# Substitutions in a nanobody against a HicB family protein

The target was a HicB family protein from Eubacteriales.

Target sequence: MKYVYPVIFTQTADCVLVDVPVLDIQTEGTDMADAISMARDSIGLKGITLEDQGLEIPKPTKDIKKESNFSSEGDSLVSFVDIDFSDYRRMIDNRTVRKNVTLPSWLNYKAEQANVNFSKILQDGLISYLGLEQHH

Starting nanobody, numbered sequentially along the chain: QVQLQESGGGLVQAGGSLRLSCAGSGRIINGNNMAWFRQAPGKEREFVSSILGRSGKPVYRDSVKGRFTIARDNAANAVYLQMNSLKPEDTAVYYCAAYKRGPFGLYWGQGTQVTVSS

Computed backbone of the complex, before any changes:
Amino acid sequence: MKYVYPVIFTQTADCVLVDVPVLDIQTEGTDMADAISMARDSIGLKGITLEDQGLEIPKPTKDIKKESNFSSEGDSLVSFVDIDFSDYRRMIDNRTVRKNVTLPSWLNYKAEQANVNFSKILQDGLISYLGLEQHH
Amino acid sequence: QVQLQESGGGLVQAGGSLRLSCAGSGRIINGNNMAWFRQAPGKEREFVSSILGRSGKPVYRDSVKGRFTIARDNAANAVYLQMNSLKPEDTAVYYCAAYKRGPFGLYWGQGTQVTVSS
């Protein structure tokens, strides 16, 4: 089931600041699209953390008049960000999965001679390819 | 392998000051939201302060606002918490945390003990 939280976005010269009052979340993005993504990820993380502590996730409120912590930093806009906490939990699941892969015989031979950790190399390669290292 | 390391804790009299440091790799600290949490015995870990990775904007728990100052030093790959006007209620293990988006979540340090005697 999806929840929808009001989010206050504040445009500054260099970034978009994010405030989620219901959940007491403050974060930012490089632009509006990134700020929405950061808001959703932060809401997801906060919610599953509360669940793991045995606490209730604060439900979305209809009242969106609460002033942002960042209201003095620029022009503010209120919008809504959806989250499915079950989907978020699946996305961040650290449990390993098995994948069957094939390699050219000559490459497998060289890798085995070098005592390569195939799982580590594959994981590092995927992280790099997908840009998940968060490097510039 | 430890990716964040706190230091600077210790014993101090009420009204005194301490400066905590959190060091780590630039990959973990630079550009990411950083935070300090604390946990007293028998209590849940609670938020103290954070500093946003790009804008450098700080956020403070109300009970420490005006007494604590968070700062980021990207050249040193570190975040600091300057704690002034310390009270016995500030006694806790202080943890540094880094937020990375996506499947990485939060990275935690090992903690540093702060004890404020009356």

All structures and effects on binding were computed rather than measured, and may be mistaken.

## 1. Y99->L and R101->N

The first candidate combined Y99->L and R101->N in the binder's CDR3, and predicted binding was improved. Y99 had touched target M38, D41 and L45, whereas L99 made no lasting contact. R101 had formed a salt bridge with target D34 and a hydrogen bond with S37. In a shifted pose, the shorter N101 hydrogen-bonded to target T27, D41, S42 and the M38 backbone. A compact residue seemed to suit this site, although the two effects could not be separated. This candidate became the baseline.

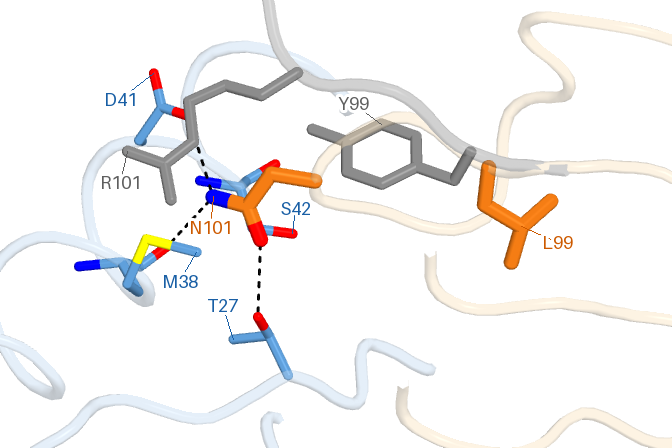
R101->N and Y99->L near target T27, M38, D41 and S42, with the old binder overlaid on the new pose, old side chains gray, new ones orange and target residues blue. Each close-up shows one of several predicted models, with close polar atoms joined by dashes; only those that persist from model to model count as bonds in the text.

## 2. G53->M and N101->R

Pairing G53->M in CDR2 with the reversion N101->R was computed to be highly unfavorable. The pose moved, and M53 gained a backbone hydrogen bond to target E28. R101 formed a salt bridge with target D41 but lost asparagine's contacts with T27, M38 and S42. Arginine may have been too long for that niche, though methionine could also have contributed.

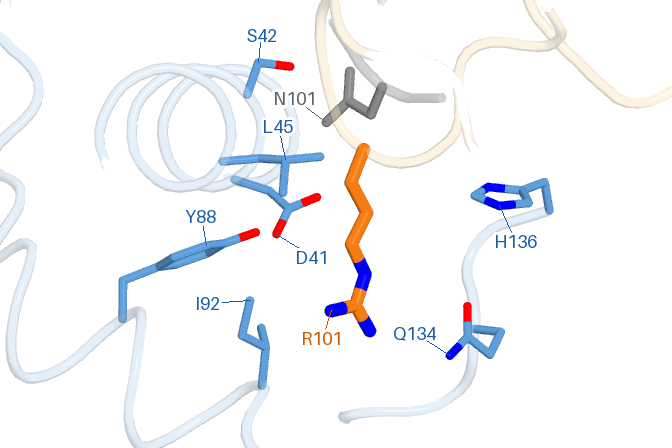
N101->R with target residues including D41, S42 and L45.

## 3. L52->T and R54->H

With L52->T and R54->H in CDR2, the candidate was expected to be a much weaker binder. In the baseline, L52 lay against target T27, E28 and F70, while R54 rested on target E28 and T30 and bonded to E28 through its backbone. The variant could not be placed reliably, so its contacts were unknown, and this pair alone did not show which substitution mattered.

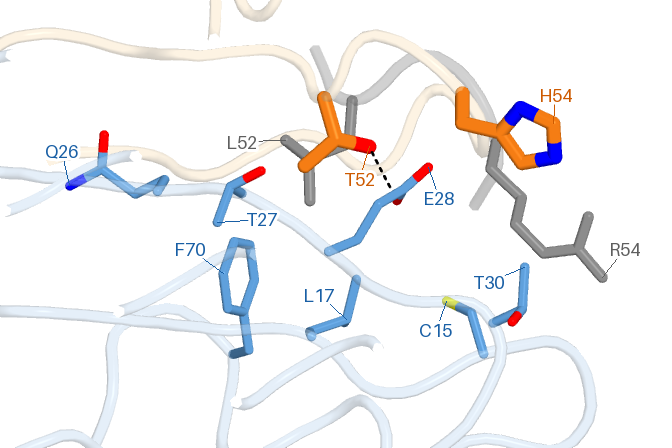
L52->T and R54->H near target T27, E28, T30 and F70.

## 4. N101->T

The single substitution N101->T sharply reduced predicted binding. Asparagine had reached both target T27 on a strand and D41 on a helix. In the altered pose, threonine only grazed target M38, D41, S42 and L45. Although also polar, it is shorter and branches next to the backbone, so it probably could not fill the same space.

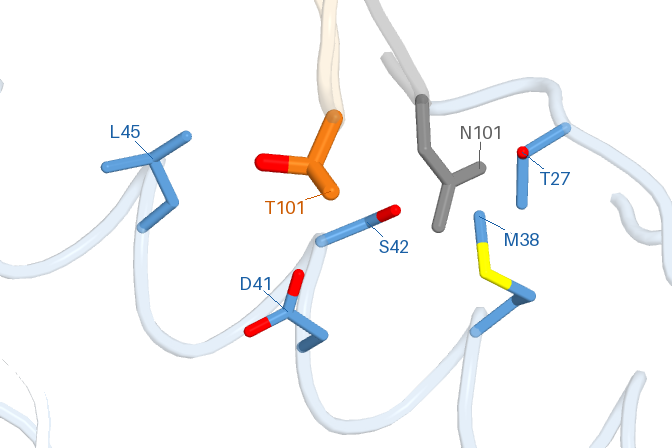
N101->T among target T27, M38, D41, S42 and L45.

## 5. S55->T, G102->L and F104->H

Together, S55->T in CDR2 and G102->L and F104->H in CDR3 were expected to hurt severely. S55 had hydrogen-bonded to target E28 through both backbone and side chain, G102 had brushed target S42, and F104 had leaned on target K46 and T49. No dependable pose emerged. Crowding at 55, lost flexibility at 102 and a more polar ring at 104 were all possible causes.

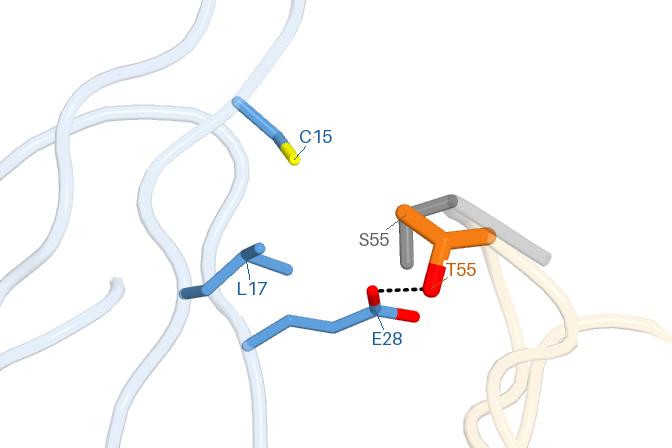
S55->T beside target C15, L17 and E28.

## 6. L52->T

On its own, L52->T was computed to be strongly unfavorable. Leucine had fitted against target T27, E28 and F70, but with the smaller, more polar threonine the binder's placement became uncertain. This substitution was therefore sufficient to produce a loss like that of candidate 3, leaving the effect of R54->H unknown.

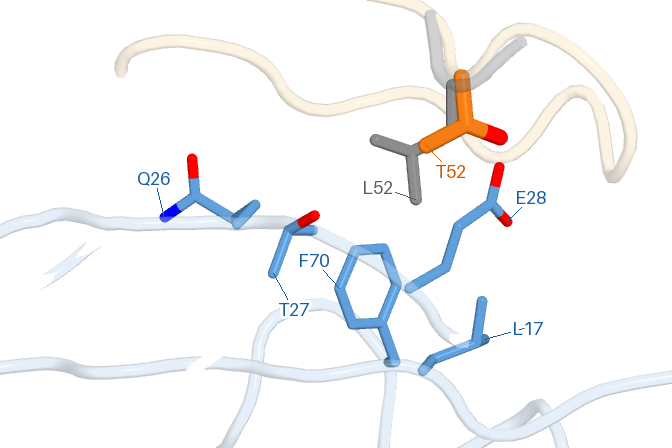
L52->T, overlaid on the baseline pose, near target T27, E28 and F70.

## 7. L52->V

Predicted binding was also greatly reduced by L52->V. Valine kept the position hydrophobic, yet gave no trustworthy pose. Like threonine, it is shorter than leucine and branches at the beta carbon, which suggested that packing against target T27, E28 and F70 depended on leucine's reach and shape.

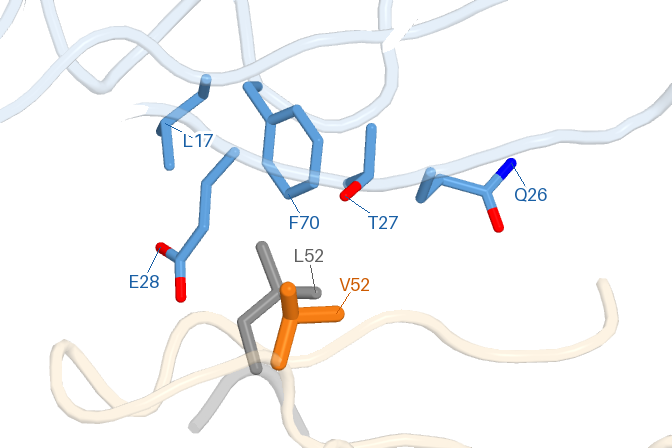
L52->V, superimposed on the baseline pose, near target T27, E28 and F70.

## 8. R54->L and N101->P

A much weaker binder was expected from R54->L with N101->P. The substitutions affected both the CDR2 contact with target E28 and T30 and the CDR3 contact around target D41, and the new complex was too uncertain to interpret. Proline restricts the backbone and lacks an amide hydrogen, so it may have distorted CDR3, but its effect was not isolated.

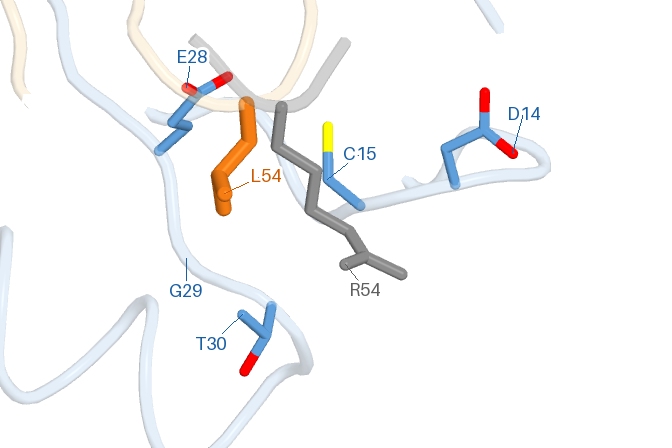
R54->L near target D14, C15, E28, G29 and T30.

## 9. N101->Y

N101->Y was expected to hurt considerably. Tyrosine lay against target D41, S42 and L45 without asparagine's hydrogen bonds. Nearby, binder K100 lost contact with target L45, and binder F104 with target K46. The ring was probably too bulky, displacing its neighbors in the loop.

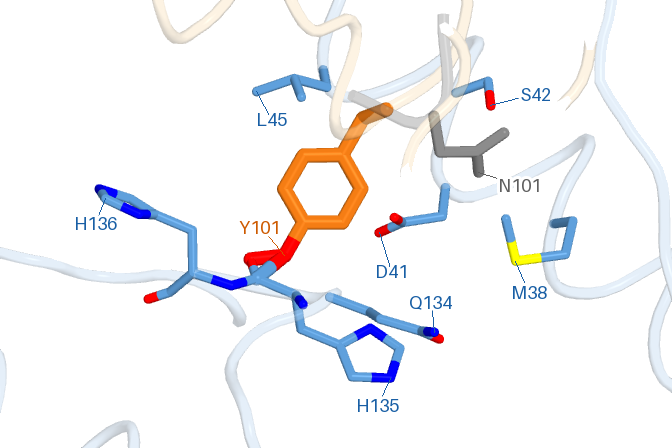
N101->Y with target residues including M38, D41, S42 and L45.

## 10. F104->Y

F104->Y left predicted binding essentially unchanged. Both rings packed against K46 and T49 on the target helix, and the added hydroxyl found no hydrogen-bond partner on the target. The baseline kept phenylalanine.

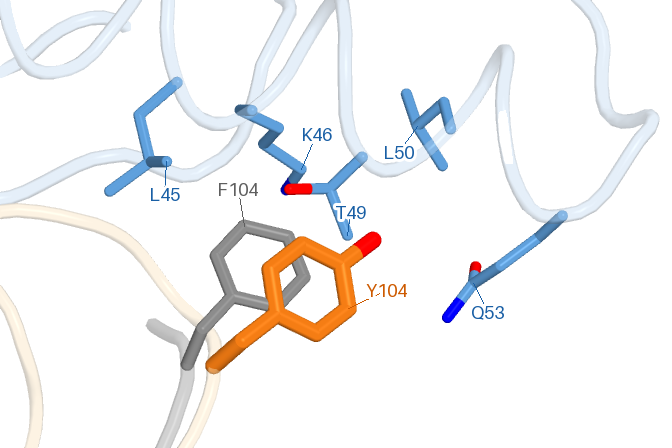
F104->Y alongside target L45, K46, T49, L50 and Q53.

## 11. G53->R, P103->G and F104->L

The combination of G53->R, P103->G and F104->L was computed to be favorable. Where G53 had scarcely met target E28, R53 made a backbone hydrogen bond to it, as M53 had, so that bond did not require a positive charge. G103 gave up proline's contact with target K46, while L104 retained target K46 and T49 and added L45.

As the pose adjusted, binder V59 reached target N69. Binder N101 stopped packing against target M38 and bonded to S42 through its side chain instead of its backbone. A more flexible CDR3 may have settled better, but no single substitution could be credited. All three entered the baseline.

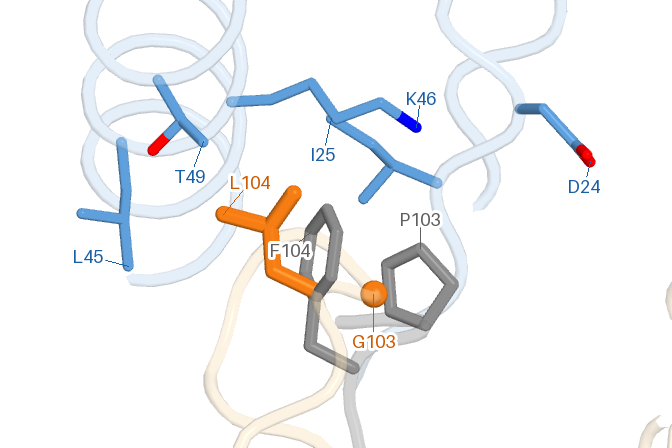
F104->L and P103->G near target D24, I25, L45, K46 and T49.

## 12. Y107->V

At the end of CDR3, Y107->V was computed to be roughly neutral. Tyrosine had rested on target G131, whereas valine only skimmed target L130. The aromatic contact apparently contributed little, and the substitution was not carried forward.

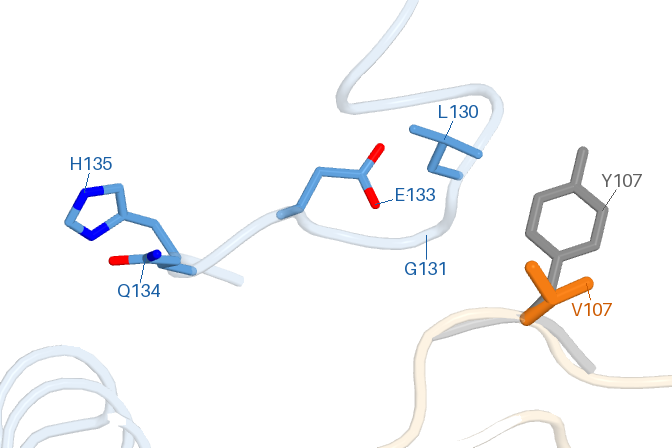
Y107->V near target L130, G131, E133, Q134 and H135.

## 13. N101->Y

Repeated on the updated baseline, N101->Y again reduced predicted binding greatly. Tyrosine touched target M38, D41, S42 and L45, but the hydrogen bonds at this position disappeared and binder L104 lost target L45. Disturbed neighbors in both backgrounds supported the inference that the ring was too large.

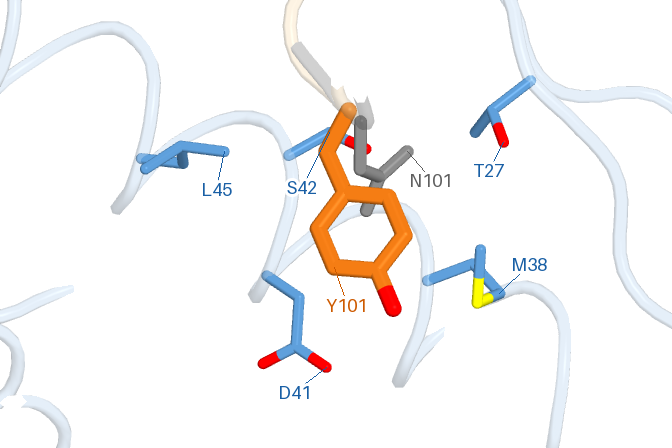
N101->Y among target T27, M38, D41, S42 and L45.

## 14. G26->M, R54->K and N101->L

Predicted binding was about the same after G26->M, R54->K and N101->L. In CDR1, G26 had been only marginally in touch with target Y129, and M26 had no persistent partner. K54 reproduced arginine's contacts with target E28 and T30.

L101 lost asparagine's hydrogen bonds but nestled against target M38, D41 and S42. Leucine and asparagine have similar length and both branch at the gamma carbon, so shape may have mattered more here than polarity, although compensation by the other substitutions could not be excluded. The baseline was retained.

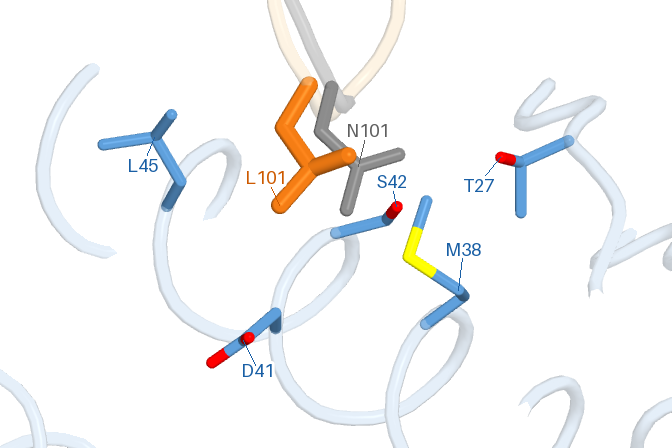
N101->L beside target T27, M38, D41, S42 and L45.

## 15. K100->D

The CDR3 charge reversal K100->D was expected to help. Both lysine and aspartate touched target L45, and no new salt bridge appeared. Binder N101 even lost its hydrogen bond to target S42, and binder L104 its contact with target L45. The contacts thus did not explain the gain, though longer-range electrostatics might have contributed. The substitution joined the baseline.

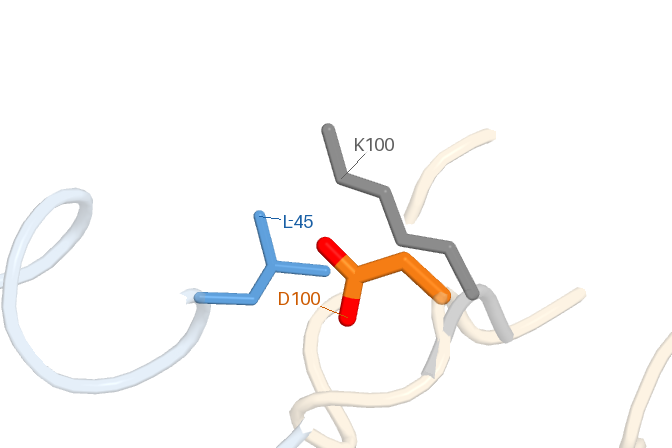
K100->D next to target L45.

## The resulting design

Candidate 15 was the best overall and was expected to be a much stronger binder than the starting nanobody. It carried G53->R, Y99->L, K100->D, R101->N, P103->G and F104->L, and its interface was modelled with confidence.

Final sequence: QVQLQESGGGLVQAGGSLRLSCAGSGRIINGNNMAWFRQAPGKEREFVSSILRRSGKPVYRDSVKGRFTIARDNAANAVYLQMNSLKPEDTAVYYCAALDNGGLGLYWGQGTQVTVSS

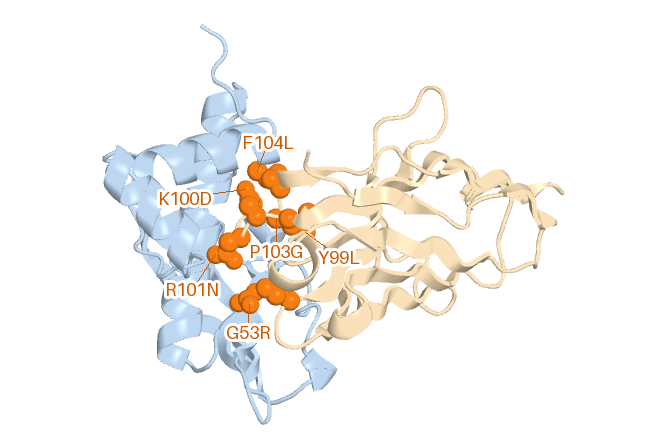
The final complex, with the target pale blue, the binder pale orange and side chains that differ from the start as orange spheres.

## What the predictions favored

The predictions favored a CDR2 laid along the target strand around E28, which hydrogen-bonded to the backbones of binder residues 53 to 55 and to the S55 hydroxyl. Binder position 52 called for leucine against target T27, E28 and F70, while arginine and lysine made equivalent contacts at 54. Binder K57 formed a salt bridge with target E73, and binder V59 met target Q26, N69 and F70, but neither was varied.

In CDR3, which faced the target helix from M38 to T49, the predictions favored a medium-sized, gamma-branched residue at 101. Asparagine supplied hydrogen bonds to target T27, D41 and the M38 backbone, and leucine appeared tolerable. Aspartate was preferred to lysine at 100. Leucine, phenylalanine and tyrosine at 104 all covered target K46 and T49, while position 107 seemed to matter little. Binder R53, L99 and G103 were supported only as parts of combinations.

The clearest choices to avoid were threonine or valine at binder position 52 and threonine or tyrosine at 101. Arginine and proline at 101 were also suspect, as was the trio S55->T, G102->L and F104->H, although their predicted losses came only from candidates with several substitutions.